# Mutating a nanobody against a Sphingobacterium XRE family regulator

The target was a DNA-binding XRE family transcriptional regulator from Sphingobacterium.

Target sequence: MKIGNTIKGLRKSQGLNQSELSEKAGITQTALSQIEGNKKFPSQNTLEAISAALGVTNAAIYIMSATVDDVPAENRETFKKVYPSLKNMLEELFIS

Starting nanobody, numbered sequentially rather than by an antibody scheme: EVQLVESGGGLVQAGGSLRLSCVASGITLSGRNTAWYRQPPGNERDWVATINYRGTFYADSVKGRFTVSRDNAKNTLYLQMNSLEPEDTATYYCWDAKKKIWGQGTLVTVSS

The two are predicted to dock like this:
């Protein structure tokens, strides 16, 4: 699970640079850069601030952050086939 | 079919105020993640303000001077701009995050 990739993707889809999102979430740009690079896992409070700034919930970030490595080996080919479509559906549900 | 149409731009003296409007069609703005951006002449587009179901958010450069709001009955997003400065001169755009659409923009010129 790589929540940094999801945060970066949501940020870019909203046309925000790191300075703008970090400003919006009340954290430093350095902290955001480390989180987006998966070098630092955010605290619950930091993740809540980021998710609020992006207009989503912590749950939405977790659900959209699944990778093939989160899936049992026997299900990974099914995951690769199904997950791109499933992710689009999840984005429709969780992004307002 | 989805459209965002901005209006309310114009020429104003420094220290003045303007209210921009963005009328939406094809979507209902209530609860949506929508925002105002601006593009100064010859520069990149900058984020200004956001309203989403989690709250309102502002760039530091406009905090305390600008207010984003929404009238759900009129399906309209507003940007109230007070204490305008020449640095606020830009084309202002309405944005919807889910549809990833922009309005056409409305020009604001702040003279000294």

All structures and binding outcomes below came from computation, and none was measured.

## Step 1: N52->S

Binding was evaluated for N52->S in the binder's CDR2, which was predicted neither to help nor to hurt. N52 had hydrogen-bonded to the backbone of target A52 and rested against target G55, whereas the shorter serine only grazed both. That hydrogen bond therefore seemed dispensable. The starting sequence remained the best design so far.

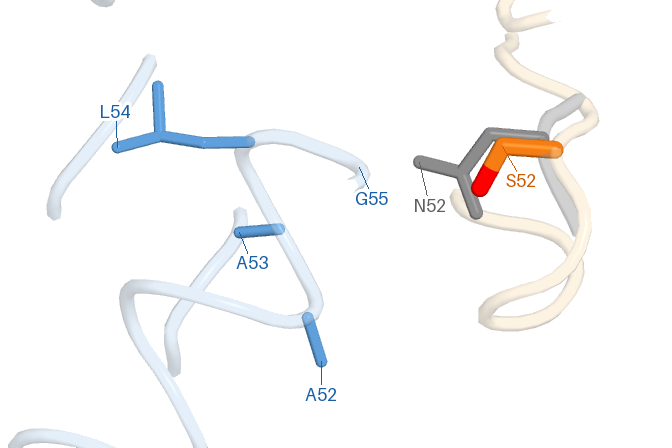
N52->S near target A52 and G55, with the old side chain in gray, the new one in orange and target residues in blue. The close-ups each come from a single predicted structure, whose polar contacts are dashed; the text goes by what most predictions agree on, which may be fewer bonds.

## Step 2: R54->Y

With R54->Y in CDR2, the complex was predicted to form far less readily. Binder R54 had made a salt bridge to target E48, lain against target A52 and G55, and hydrogen-bonded to the backbone of target V56. The variant could not be placed reliably and was dropped. A neutral, rigid ring probably could not replace arginine's charge and flexible reach.

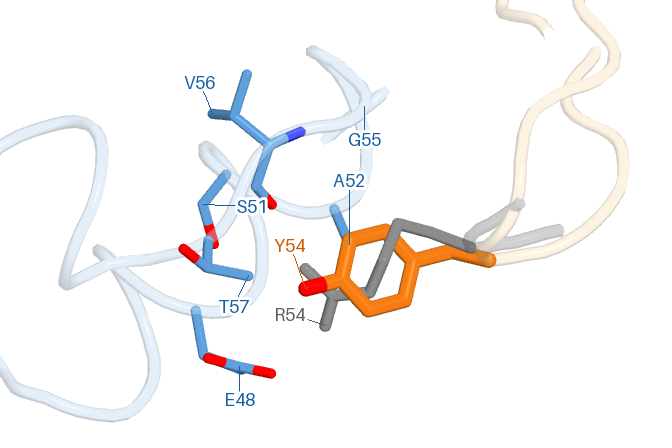
R54->Y laid onto the earlier design's pose, near target E48, A52, G55 and V56.

## Step 3: R32->E

Once R32->E was introduced in CDR1, the modelled interaction weakened sharply. Binder R32 had leaned on S96, the last residue of the target chain, and the variant had no dependable binding position. Reversing the charge may have caused repulsion near that end of the target, which includes E92, although the contacts did not establish this. R32 was kept.

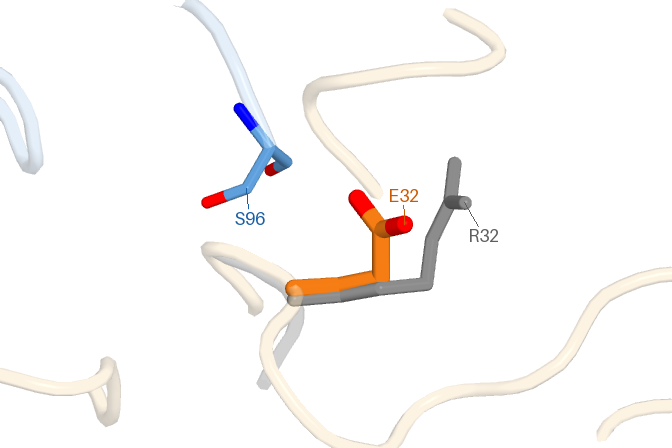
R32->E laid onto the earlier design's pose, beside target S96.

## Step 4: F57->S

When F57->S was applied in CDR2, binding was expected to weaken greatly. The binder's ring had covered target K24, A52 and A53, where the alanine methyl groups and the lysine's hydrocarbon stem offer a nonpolar surface. Small, polar serine presumably left that patch uncovered. No well-defined complex emerged, and F57 stayed.

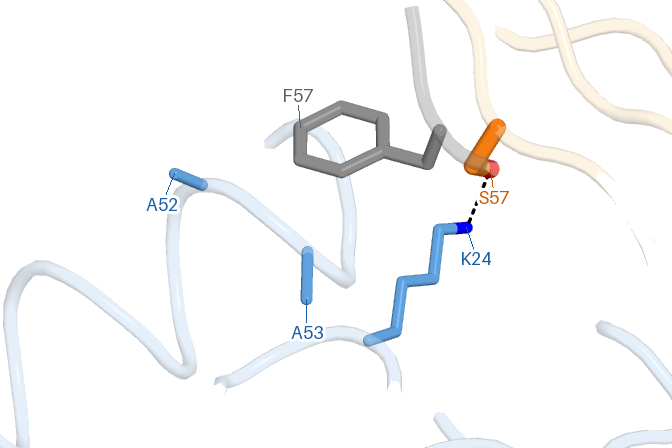
F57->S with target K24, A52 and A53.

## Step 5: K98->R

Evaluation of K98->R in CDR3 showed essentially no change in predicted binding. Binder K98 had formed a salt bridge with target E92, hydrogen-bonded to its backbone, and lain against both it and target S96. Arginine kept only the S96 contact, and binder N33 lost its backbone hydrogen bond to S96. These losses were tolerated, perhaps because the positive charge remained. The mutation was not carried forward.

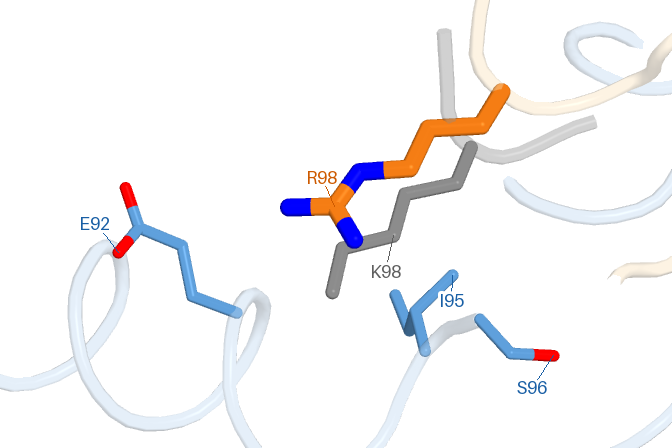
K98->R with target E92, I95 and S96.

## Step 6: N33->I

After the binder underwent N33->I in CDR1, its complex was computed to form much less readily. N33 had hydrogen-bonded to the backbone of target L54 and paired, backbone to backbone, with target S96. Isoleucine's side chain cannot form hydrogen bonds, and its branching may also have disturbed that pairing. The variant lacked a credible placement and was discarded.

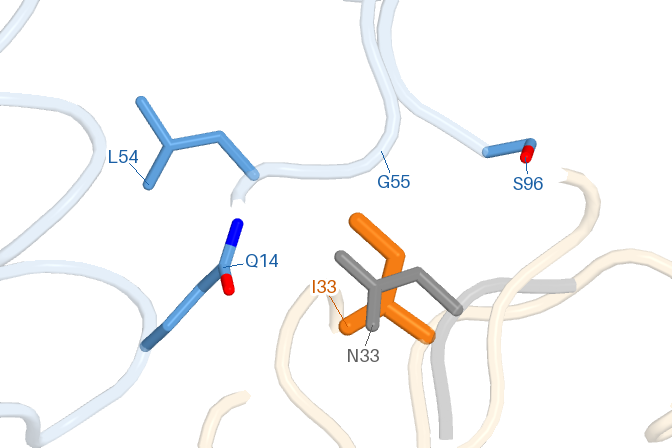
N33->I with target Q14, L54, G55 and S96.

## Step 7: N52->L

Introducing N52->L weakened the predicted interaction severely. Binder N52 had met target G55 and the backbone of target A52, but the leucine variant found no settled arrangement. Since serine had given up the hydrogen bond at no apparent cost, the likelier problem was nonpolar bulk close to the target's backbone. N52 was retained.

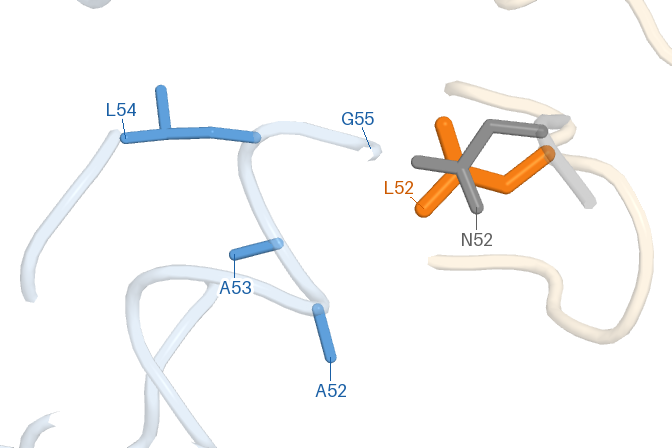
N52->L laid onto the earlier design's pose, near target A52, A53, L54 and G55.

## Step 8: Y53->D + F57->R

With Y53->D + F57->R applied in CDR2, the expected hold on the target became far weaker. Binder Y53 had only skimmed target G55, V56, T57 and S96, while F57 had covered target K24, A52 and A53. The new contacts could not be assigned. Arginine beside target K24 plausibly traded nonpolar packing for repulsion, but the aspartate may have contributed too. Neither was kept.

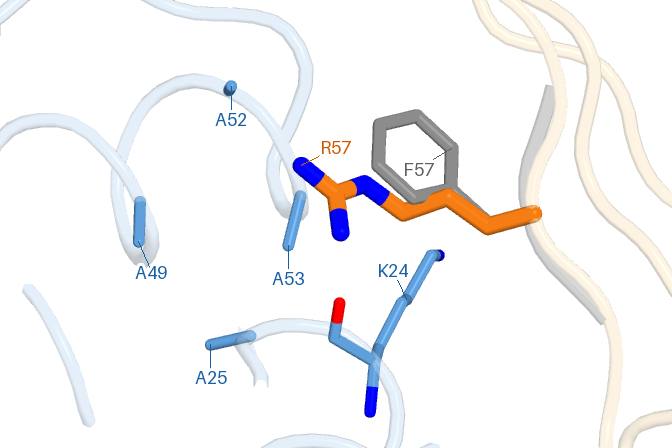
F57->R laid onto the earlier design's pose, near target K24, A52 and A53.

## Step 9: K98->Y

Binding was computed for K98->Y, which hurt it. The binder's lysine had engaged target E92 and S96, whereas the tyrosine variant's position was uncertain. Read alongside the tolerated arginine, this suggested that a flexible, positive side chain suited the surroundings of acidic E92, even without a direct salt bridge. K98 stayed.

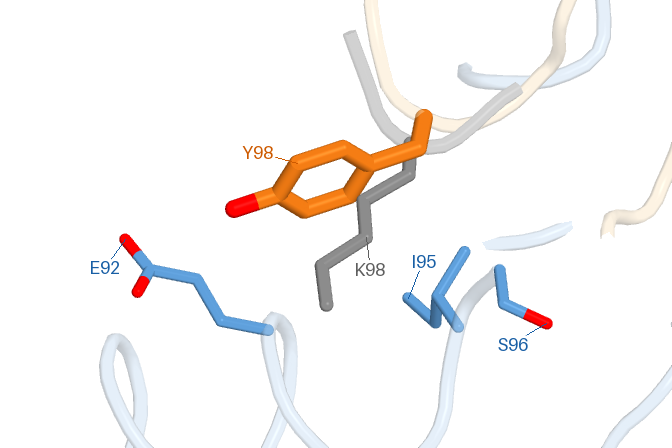
K98->Y with target E92, I95 and S96.

## Step 10: A59->R

With A59->R in CDR2, the complex was predicted to form more readily. Alanine and arginine both made only glancing contact with target E23, so direct contacts did not explain the gain. Longer-range attraction was a possibility, since binder D46 and D60 sat near the likewise negative target E20 and E23, and an added positive charge could ease that repulsion. This became the best design so far.

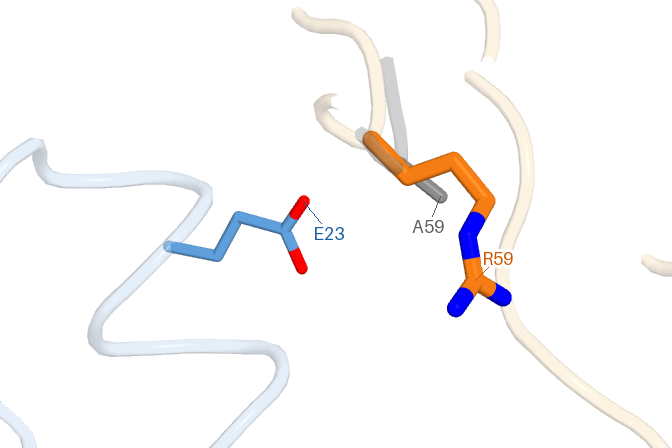
A59->R beside target E23.

## Step 11: R59->H + A97->Y

Once R59->H + A97->Y was introduced, the modelled interaction weakened. Binder H59 settled against target E23. In CDR3, where A97 had hardly reached target Q14, tyrosine lay against target Q14 and L16 and hydrogen-bonded to target K24. Binder K100 also gained a hydrogen bond to the backbone of target S13, and binder D46 no longer sat near target E20.

However, binder Y37 lost its hydrogen bond to the backbone of target Q14, and binder W47 lost its contact with target L16. These framework losses, or the missing charge at position 59, may have outweighed the gains. Both mutations were dropped.

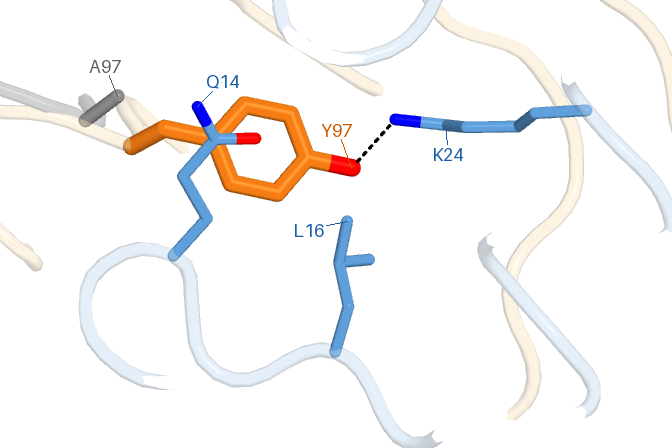
A97->Y with target Q14, L16 and K24.

## Step 12: R59->Y

When R59->Y was applied, binding was expected to weaken greatly. Binder R59 had merely brushed target E23, yet the variant could not be positioned with confidence. So light a contact did not account for the drop, though losing the charge while adding a rigid ring might have. R59 was kept.

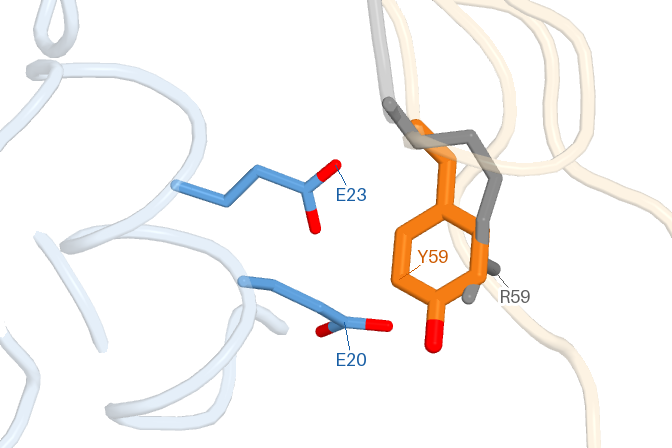
R59->Y with target E20 and E23.

## Step 13: T50->K

Binding was evaluated for T50->K in CDR2, which was predicted to hurt it badly. Binder T50 had nestled against target K24 and hydrogen-bonded to it. A long, positive side chain there probably crowded and repelled the target's lysine. No reliable complex was obtained, and T50 stayed.

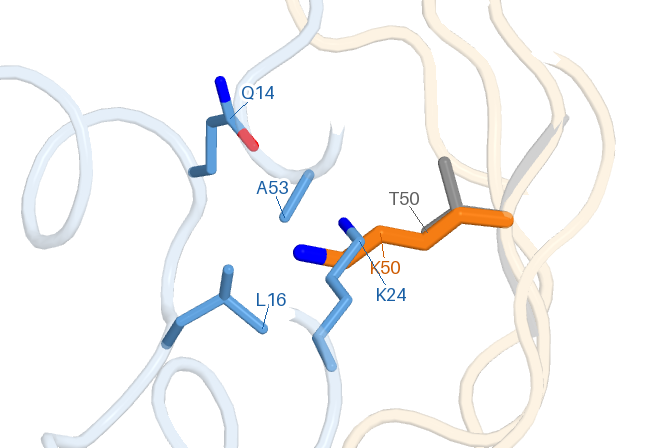
T50->K laid onto the earlier design's pose, near target Q14, L16, K24 and A53.

## Step 14: R54->H + R59->H

After the binder underwent R54->H + R59->H, its complex was computed to form far less readily, and the pair was rejected. R54 had bridged to target E48 and R59 had sat near target E23, but the variant had no clear binding position. Histidine is shorter than arginine and mostly neutral, so both attractions probably faded. The two effects could not be separated.

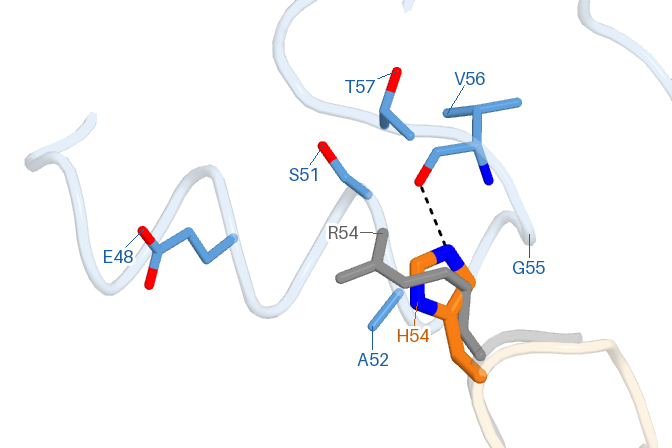
R54->H with target E48, S51, A52 and V56.

## Step 15: Y53->F + A97->S

Introducing Y53->F + A97->S strengthened the predicted interaction. Where binder Y53 had only skimmed the surface, F53 sat against the target loop of G55, V56 and T57. Binder S97, like the alanine before it, scarcely met target Q14. Removing the hydroxyl may have let the ring settle closer, but neither mutation was tested alone. Both joined R59 in the best design so far.

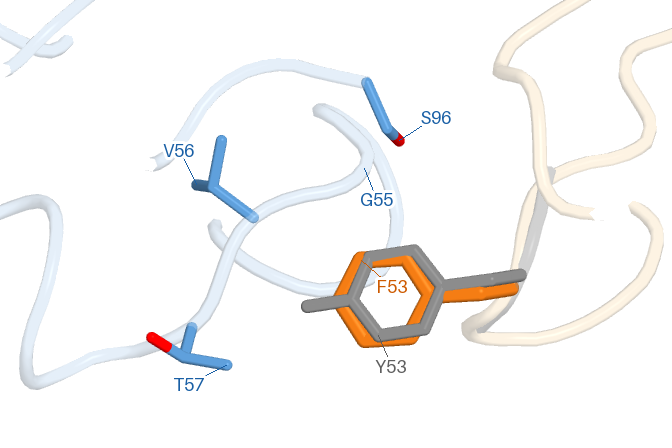
Y53->F with target G55, V56, T57 and S96.

## Step 16: W95->H

When W95->H was applied in CDR3, binding was expected to strengthen. Binder W95 had rested on target Q14 in the starting design, but by now only grazed target S13 and Q14. Histidine restored close contact with Q14, while binder S97 also closed onto Q14 and binder K98 onto target I95. The smaller, more polar ring may have allowed CDR3 to seat more snugly. The mutation was carried forward.

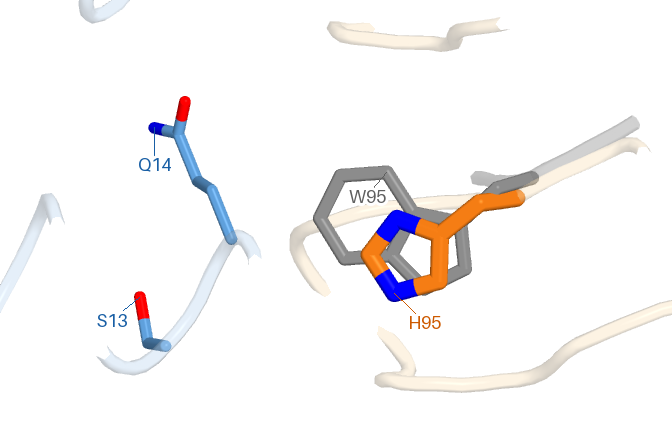
W95->H with target S13 and Q14.

## Step 17: R54->Q

Evaluation of R54->Q showed a large loss in predicted binding. Binder R54 by now hydrogen-bonded to target S51 as well as engaging target E48, A52, G55 and V56. The variant gave no trustworthy placement. Glutamine can donate hydrogen bonds but is shorter and uncharged, so polarity alone appeared insufficient. R54 was retained.

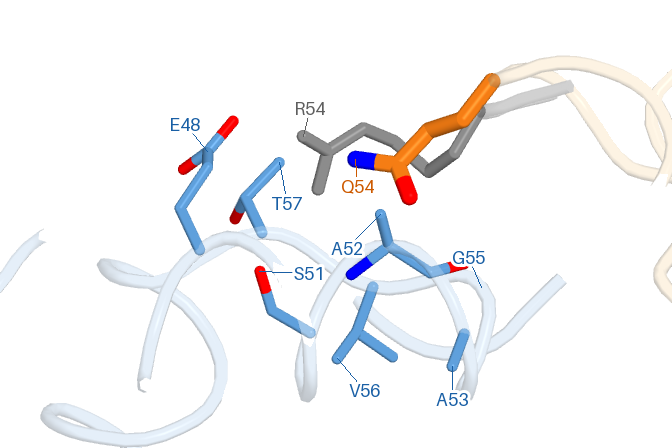
R54->Q laid onto the earlier design's pose, near target E48, S51, A52 and V56.

## Step 18: R54->Y + F57->T

With R54->Y + F57->T, the complex was predicted to form much less readily. The pair removed the binder's salt bridge to target E48 and its ring over target K24, A52 and A53, and left the binding geometry unresolved. R54->Y alone had been very damaging in step 2, so the threonine's share was unknown. Neither was adopted.

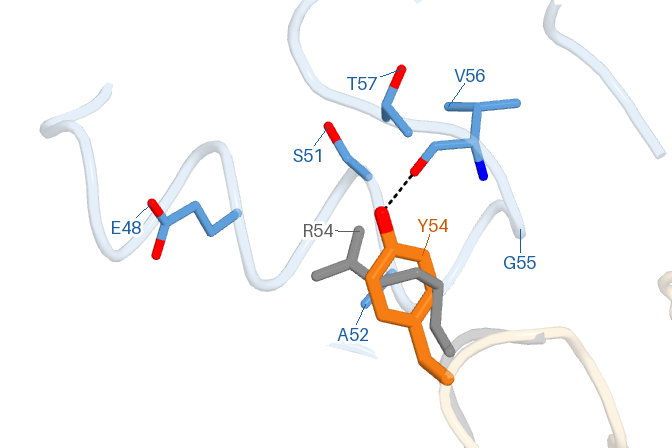
R54->Y with target E48, S51, G55 and V56.

## Step 19: F57->G

Once F57->G was introduced, the modelled interaction weakened sharply. Glycine made no lasting contact where the ring had covered target K24, A52 and A53. Binder N52 and R54 also lost their hydrogen bonds to target A52 and S51, respectively, although binder Y37 gained contact with target G15. The ring thus seemed to help hold neighbouring CDR2 residues in place, and it was kept.

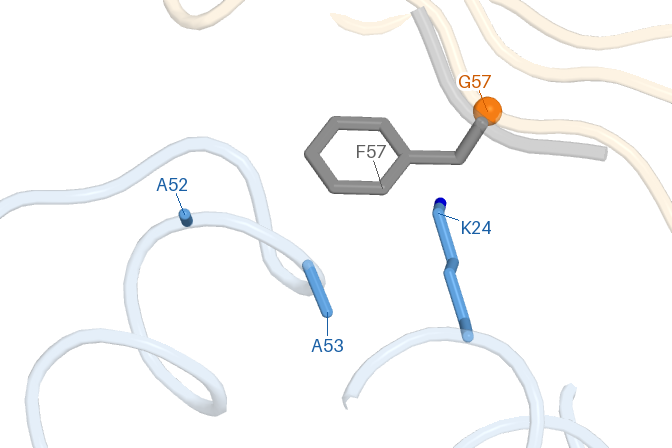
F57->G with target K24, A52 and A53.

## The final design

The overall best design came from step 16 and carried Y53->F + A59->R + W95->H + A97->S. It was predicted to bind far better than the start, with a confidently modelled interface.

Final sequence: EVQLVESGGGLVQAGGSLRLSCVASGITLSGRNTAWYRQPPGNERDWVATINFRGTFYRDSVKGRFTVSRDNAKNTLYLQMNSLEPEDTATYYCHDSKKKIWGQGTLVTVSS

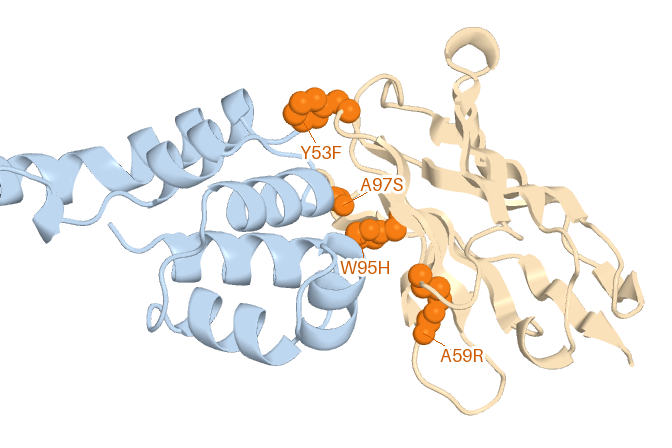
The final complex, with the target in pale blue, the binder in pale orange and the side chains that differ from the start as orange spheres.

## What this target wants from a binder

The predictions favored an interface built around CDR2. Binder position 54 called for arginine, long and positive enough to engage both target E48 and the backbone of target V56. Position 57 called for a large nonpolar group, here phenylalanine, over target K24, A52 and A53. Small polar residues suited binder positions 50 and 52, with either asparagine or serine accepted at 52.

At the end of the target chain, the predictions favored binder R32, a hydrogen-bonding N33, and lysine or arginine at 98. Framework residues Y37 and W47 supplied further contact across target Q14, L16, E20 and K24, though neither was varied.

Predicted gains came at binder positions that had been in only light contact: arginine at 59 near target E23, histidine at 95 against target Q14, and F53 together with S97. The models disfavored neutral replacements for R54, small residues at 57, an acid at 32, lysine at 50, branched nonpolar side chains at 33 or 52, and tyrosine at 59 or 98. Extra contacts alone were no guarantee of a better prediction, as the H59 and Y97 pair showed.